# A helical minibinder against ribosomal protein uL18

A phenylalanine projects from a strand of the large ribosomal subunit protein uL18 of Rhodopseudomonas palustris, offering its aromatic ring to a 77-residue minibinder. All structures and binding effects here are computed estimates that only experiment could confirm.

Target sequence: MSKLKITNARRKQRVRLSLRRIANGRPRLSVFRSSKHIYAQVIDDLKGETLASASSLEKAMRDTGNTGANIDAAKAVGKLLAERAVKNGVTEVVFDRGGYLYHGRIKALADAARESGLSF

Starting binder: EEEEEDEEDEEIFREFLERMKEQLEEAAEEGGSEEQFLQVMDQFMRFLAQNGLYPFAERLMDLFAEIMDAFEEAQEQ

Structure prediction before any mutation:
Amino acid sequence: MSKLKITNARRKQRVRLSLRRIANGRPRLSVFRSSKHIYAQVIDDLKGETLASASSLEKAMRDTGNTGANIDAAKAVGKLLAERAVKNGVTEVVFDRGGYLYHGRIKALADAARESGLSF
Amino acid sequence: EEEEEDEEDEEIFREFLERMKEQLEEAAEEGGSEEQFLQVMDQFMRFLAQNGLYPFAERLMDLFAEIMDAFEEAQEQ
């Protein structure tokens, strides 16, 4: 913890308050993407734990020939994430698209997650 | 002000990357299972989400992908 000076007190407090409001008793489905990859996880922000995760970086996804650059990969990651979350007893989440627009790969991941058992 | 905060975030993120690199190297020494590498990635991606550091996520994922590619190439030899 010795070097975690990421923001001033006000900025850090605003981020923490925003996360608490979003996660109001439900885990958060957090998504990230890069030009070649897509990643999703279900986070319990109160405990600081990841309850489920899936990404195009996993060998199982890479072995299927999927790259994280396309819609099909995003759908596969969304489905896998949701299946893992449901197996861990999580069905209701808050969707956190981060700074990404809700279209393309982000939308495809979210739609697949809903079709695979997550409610948000 | 935004540029000043970006420089501070960059410095903190750089130190975080060094810690991630150390953990990935340790995992590789312990046998280097994919599960171990993915657990390290989950930890750092969660940190980014919890602290609002969304702009760094692409850099982290690209770095992790490079490490995984290098690990797989080493095993193919």

That phenylalanine, target F32, meets binder M45 and A49 from helix 2 and Y54 and A57 from helix 3. Helix 2 also crosses target Y39 and L57, while acidic residues near the binder's ends pair with target R11 and R62. Each mutant is built on and compared with the reference, the best design so far, which is initially the starting binder.

## Helix 1 and the flanks of helix 2

Binder I12, in helix 1, has no lasting contact with the target. Following I12A, the binder is predicted to bind about as tightly as the reference. The alanine rests against target L4, apparently to little effect, and is not kept.

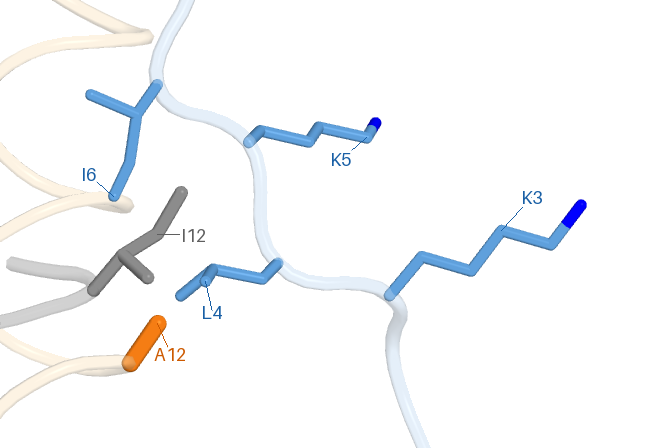
I12A near target K3, L4, K5 and I6, with the old side chain gray, the new one orange and target residues blue. These views use one predicted model apiece and draw its polar contacts as dashes; the description keeps to bonds found in a majority of the models.

The next mutant combines I12L and E15R, at helix 1 positions without stable contacts, with D42A, which removes helix 2 hydrogen bonds to target Y39 and S53. Given these mutations, the binder is expected to bind much as before. A42 lies against target T50, and binder D9 loses its salt bridge to target R11. The aspartate's hydrogen bonds seem dispensable, perhaps because they only replace bonds to water. The reference stands.

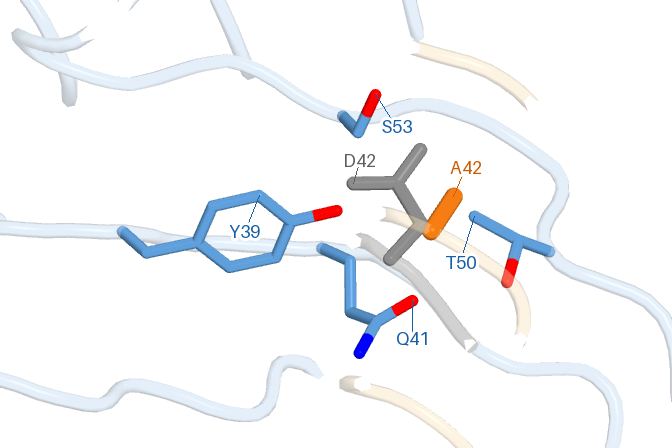
D42A beside target Y39, Q41, T50 and S53.

Binder N51, at the end of helix 2, only grazes target V15 and L19. When introduced, N51G greatly impairs predicted binding and is discarded. No reliable bound arrangement emerges. Such faint contacts do not explain the loss, although the flexibility of glycine may loosen the helix end.

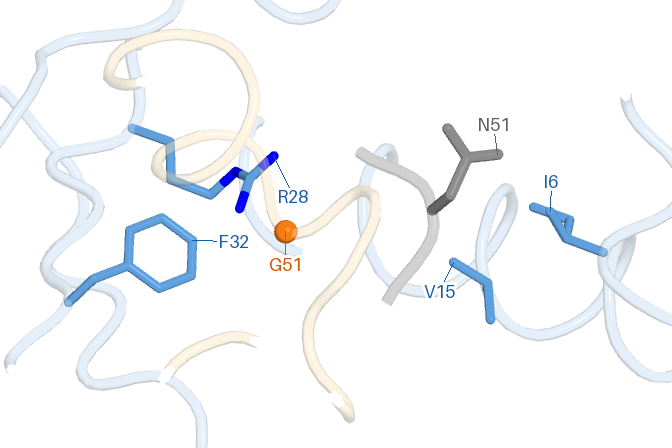
N51G laid onto the reference pose, with target I6, V15, R28 and F32.

## Helix 3 and the charged rim

E34K alters a helix 2 glutamate that lies against target E58 and K59 and hydrogen-bonds to the K59 backbone. It comes with E58V in binder helix 3, where the glutamate touches target S34. Following both, the binder is predicted to bind less tightly, and neither is kept. V58 still meets S34, but K34 gives up the old contacts and sits near target R62. Repulsion between these positive charges is plausible, though the valine may share the blame.

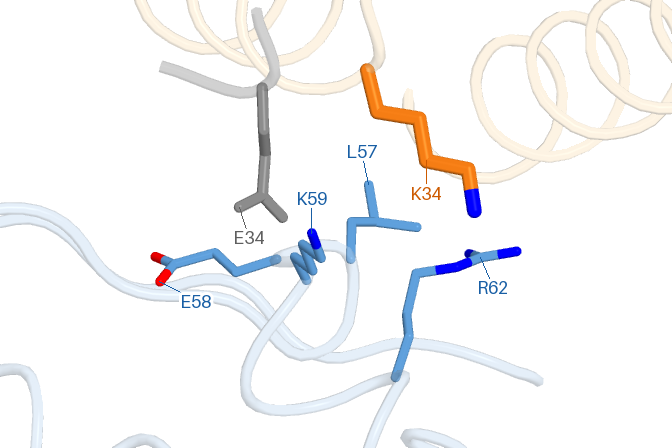
E34K near target L57, E58, K59 and R62.

E5D shortens a binder loop residue salt-bridged to target R11, while D42K and E58K reverse charges facing target Y39 and S53, and target S34, respectively. With this set, the binder is expected to bind far worse, and the reference stays. The mutant cannot be placed with confidence. Replacing acids with lysines may suit this arginine-rich target poorly, but no single mutation can be blamed.

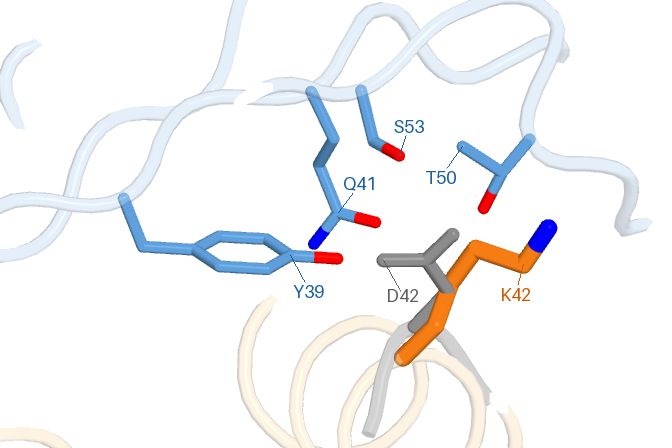
D42K with target Y39, Q41, T50 and S53.

E5A removes that same salt bridge to target R11. It arrives with A65R and M68Q in helix 3, where A65 brushes target H37 and L57 and M68 brushes target R62. Together they improve predicted binding, and the mutant becomes the reference. A5 has no stable partner, Q68 makes only glancing contact, and R65 lies against R62 despite their like charges. Binder E58 also gains a hydrogen bond to target S35. Arginines can stack their flat ends, which may help here, but the gain belongs to the set.

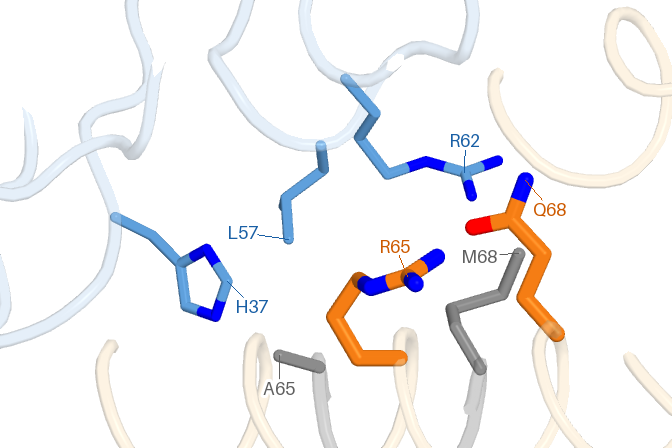
A65R and M68Q near target H37, L57 and R62.

## The strand face and the binder's termini

Binder M45, in helix 2, nestles against target F32 and Y39. Following M45I, the binder is predicted to bind far less tightly, and the mutation is dropped. No dependable complex is found. Isoleucine is also hydrophobic, so the likely problem is shape: it branches near the backbone and lacks methionine's flexible reach.

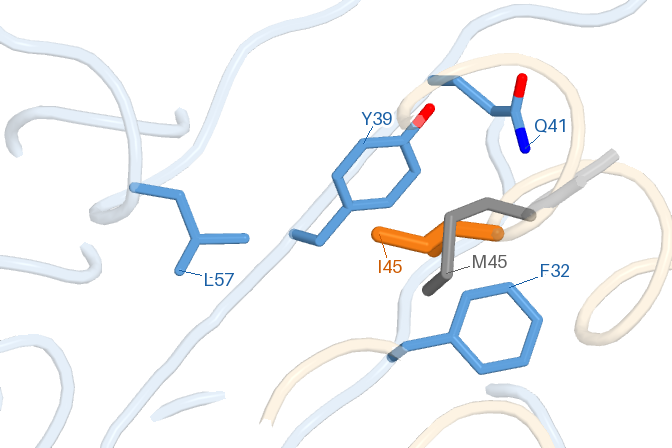
M45I laid onto the reference pose, with target F32, Y39, Q41 and L57.

E1, at the binder's amino terminus, has no persistent target partner. If given E1K, the binder is expected to bind about the same. The lysine finds no partner either, which probably explains the indifference, and it is not retained.

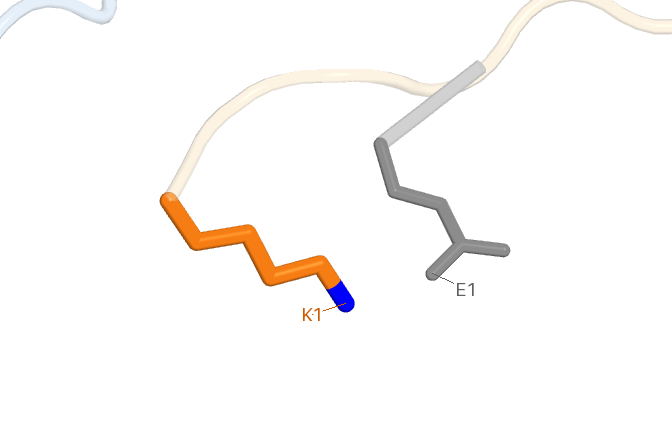
E1K with the old binder laid onto the new pose and no target residue near enough to draw.

M45S and A57M change binder residues that touch target F32. Alongside them, R46A removes a helix 2 arginine that lies along target I43, G48 and E49 and hydrogen-bonds to T50 and the G48 backbone. The combination severely impairs modelled binding and is rejected. It yields no convincing placement. Trimming two long side chains may empty the interface while the new methionine crowds F32, but these effects cannot be separated.

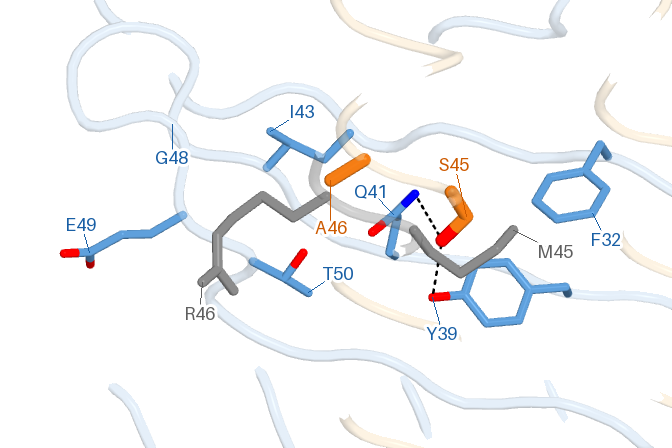
R46A and M45S with target F32, Y39, I43, G48, E49 and T50.

R46K, A57K and R65Y alter the binder's contacts with the target's G48 region, F32 and R62, respectively. Following these mutations, predicted binding is far weaker, and none is kept. Again the bound geometry is uncertain. Lysine may fail to reproduce arginine's hydrogen bonds, and a charge beside F32 could be costly to bury.

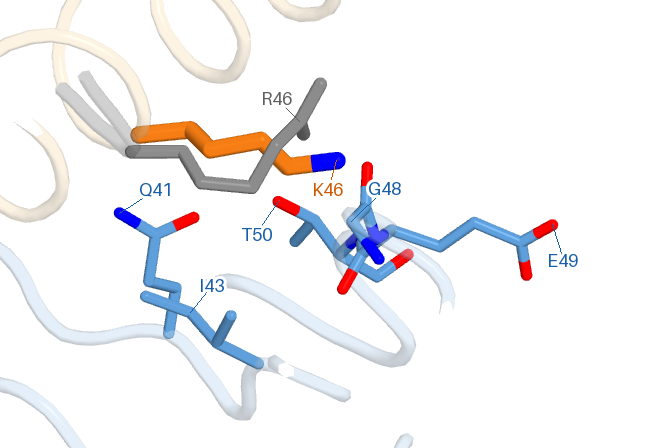
R46K laid onto the reference pose, with target Q41, I43, G48, E49 and T50.

D42M, E58L and R65S replace binder side chains that meet target Y39, T50 and S53, target S34 and S35, and target R62, respectively. Given all three, the binder is expected to bind far worse, so the reference holds. No trustworthy complex is available to inspect. Since alanine is tolerated at position 42, losing the aspartate seems a less likely cause than the new methionine or the helix 3 changes.

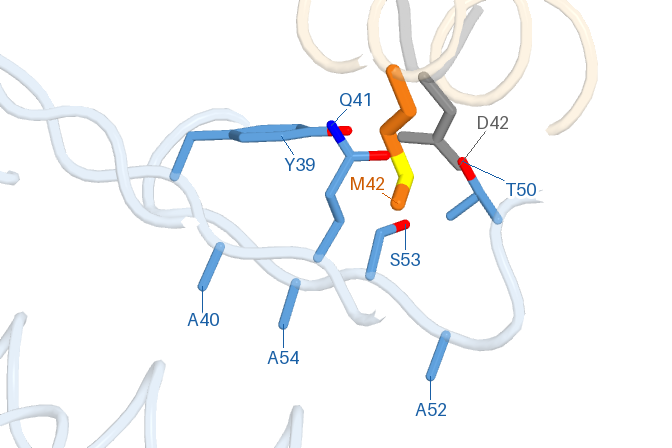
D42M laid onto the reference pose, near target Y39, Q41, T50 and S53.

E4D changes a binder loop residue with no regular contact, R46H replaces the arginine bonded to target G48 and T50, and E72D shortens the helix 3 acid paired with target R62. Introduced together, they impair predicted binding and are set aside. D72 pairs with both target K59 and R62, whereas H46 keeps the packing but loses the hydrogen bonds. Binder E58 also loses its bond to target S35. These missing bonds are a reasonable, unproven explanation.

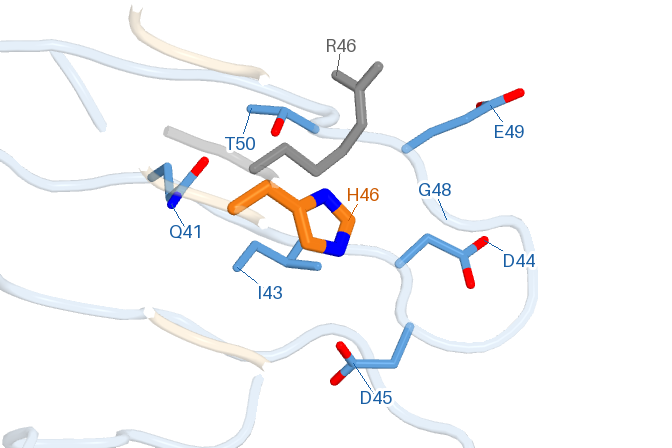
R46H near target I43, G48, E49 and T50.

## Around the aromatic pair

L48M and A49S change helix 2 residues touching target F32, with the A49 backbone also bonded to target R28. M61F accompanies them in helix 3, where methionine meets target H37 and L57. Following these mutations, the binder is predicted to bind more tightly and becomes the reference. M48 and S49 stay against F32, and S49 hydrogen-bonds to target R28 and S30. F61 spreads across target R33, S34, H37, Y39 and L57. Both the small hydroxyl and the broad ring look complementary, though neither is tested alone.

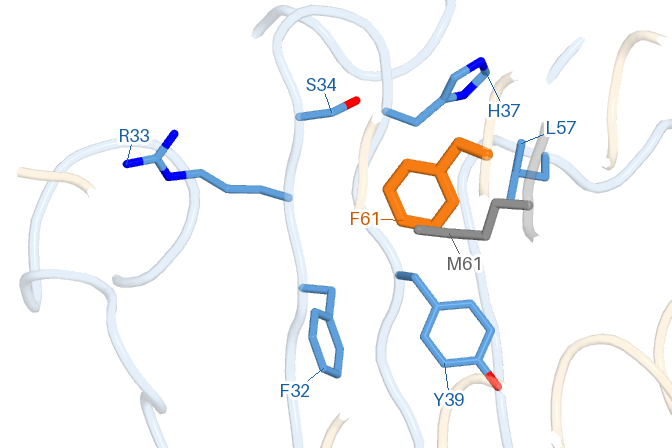
M61F among target F32, R33, S34, H37, Y39 and L57.

Binder M45 still touches target F32 and Y39, and its backbone now bonds to target Q41. If given M45Q, the binder is expected to bind far worse, so methionine stays. The mutant has no well-defined bound position. Glutamine has similar reach but a polar tip, suggesting that these rings require nonpolar character as well as suitable shape.

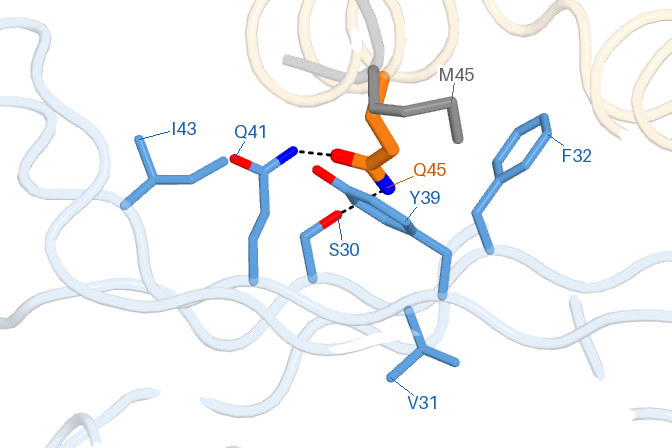
M45Q near target S30, F32, Y39 and Q41.

I12L returns by itself, at a helix 1 position still without a stable contact. It has essentially no effect on predicted binding and is not adopted. Leucine likewise stays unengaged, and the loss of a salt bridge between binder D9 and target K12 appears to matter little.

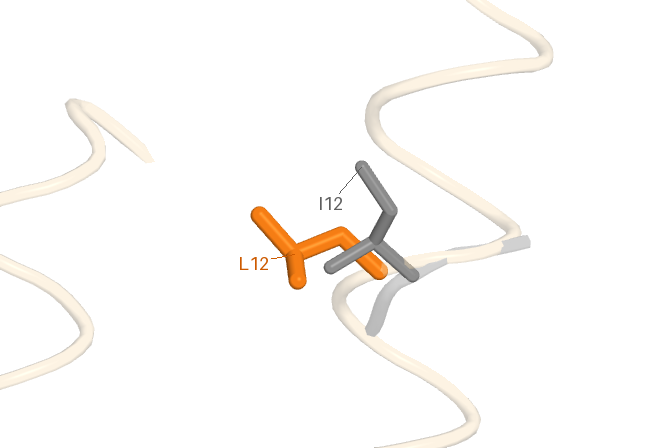
I12L with the old binder laid onto the new pose and no target residue close enough to show.

E15R, at an unengaged helix 1 position, now accompanies D42K, which replaces the aspartate bonded to target Y39 and S53. Following both, the binder is predicted to bind about as tightly as the reference, which remains unchanged. K42 loses the hydrogen bonds but still touches target T50. This tolerance points toward E58K or E5D in the earlier loss involving D42K, although the reference has changed since.

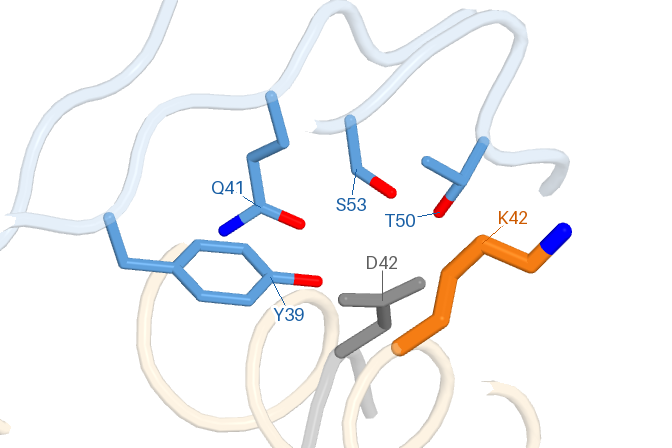
D42K beside target Y39, Q41, T50 and S53.

## The binder's loops and the middle of helix 2

E1L and G52R change the binder's terminus and the loop between helices 2 and 3, at positions with no lasting target contact. Given this pair, the binder is expected to bind better, and both mutations are carried forward. L1 merely skims target G99 and Y100. R52 lies against target V15 and L19 and forms a salt bridge with D96, though it also nears the positive R28. Its long stem and charged tip make it the likelier contributor, but it is not tested separately.

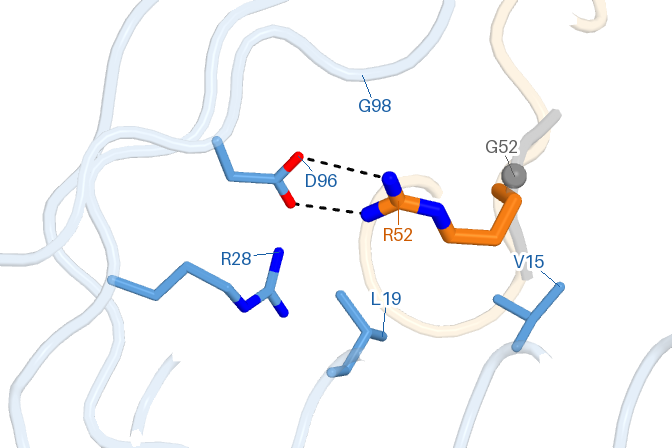
G52R with target V15, L19, R28, D96 and G98.

Binder M41, in helix 2, rests on target Y39 and L57. When introduced, M41L improves predicted binding and gives a new reference. Leucine keeps the same partners, while binder A57 regains target F32 and binder F61 loses touch with target F32 and R33. The contacts do not clearly explain the gain; leucine may fit the same hydrophobic patch with less flexibility to surrender.

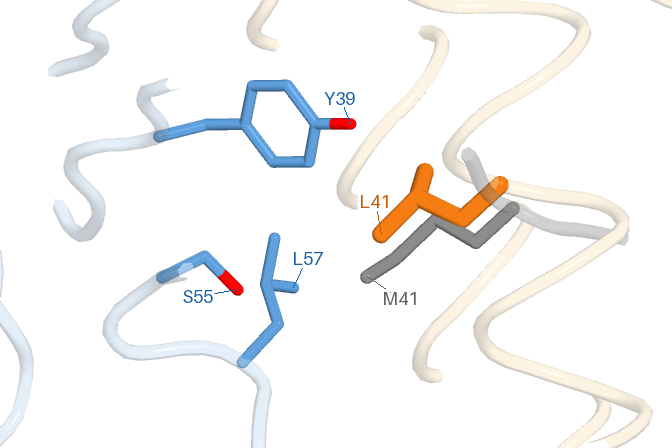
M41L beside target Y39, S55 and L57.

## The interface as a whole

The best design carries E1L, E5A, M41L, L48M, A49S, G52R, M61F, A65R and M68Q, and is predicted to bind far better than the starting binder.

Final binder: LEEEADEEDEEIFREFLERMKEQLEEAAEEGGSEEQFLQVLDQFMRFMSQNRLYPFAERLFDLFREIQDAFEEAQEQ

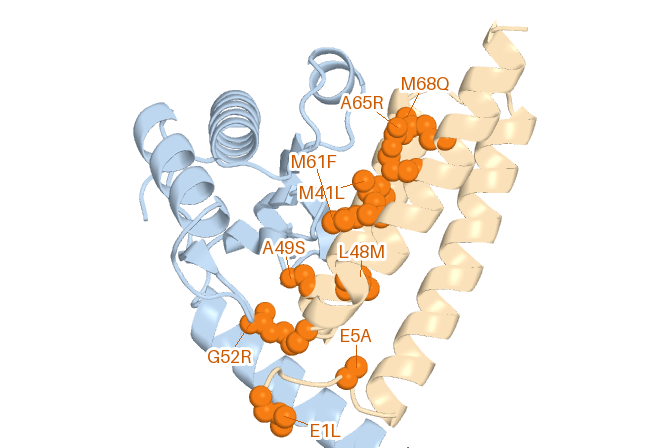
The final complex, with the target pale blue, the binder pale orange and side chains that differ from the start as orange spheres.

The predictions favor a nonpolar cover over target F32, Y39 and L57. The clearest evidence is for methionine at binder position 45 and leucine at 41. M48, Y54, a small A57 and an aromatic F61 complete that surface in the best model.

Around it, they favor a serine at binder position 49 for target R28 and S30, and arginines at 46 for target G48 and T50, at 52 for target D96, V15 and L19, and at 65 against target R62. They also favor keeping the binder's glutamates at 34 and 58. These preferences come from combined mutations and are less certain. Binder positions 1, 12, 15 and 42 tolerate some variation, even though D42 forms hydrogen bonds.

The changes most clearly disfavored are branched isoleucine or polar glutamine at binder position 45 and glycine at 51. More tentatively, the predictions argue against replacing R46, enlarging A57, or placing a lysine at position 34 near target R62.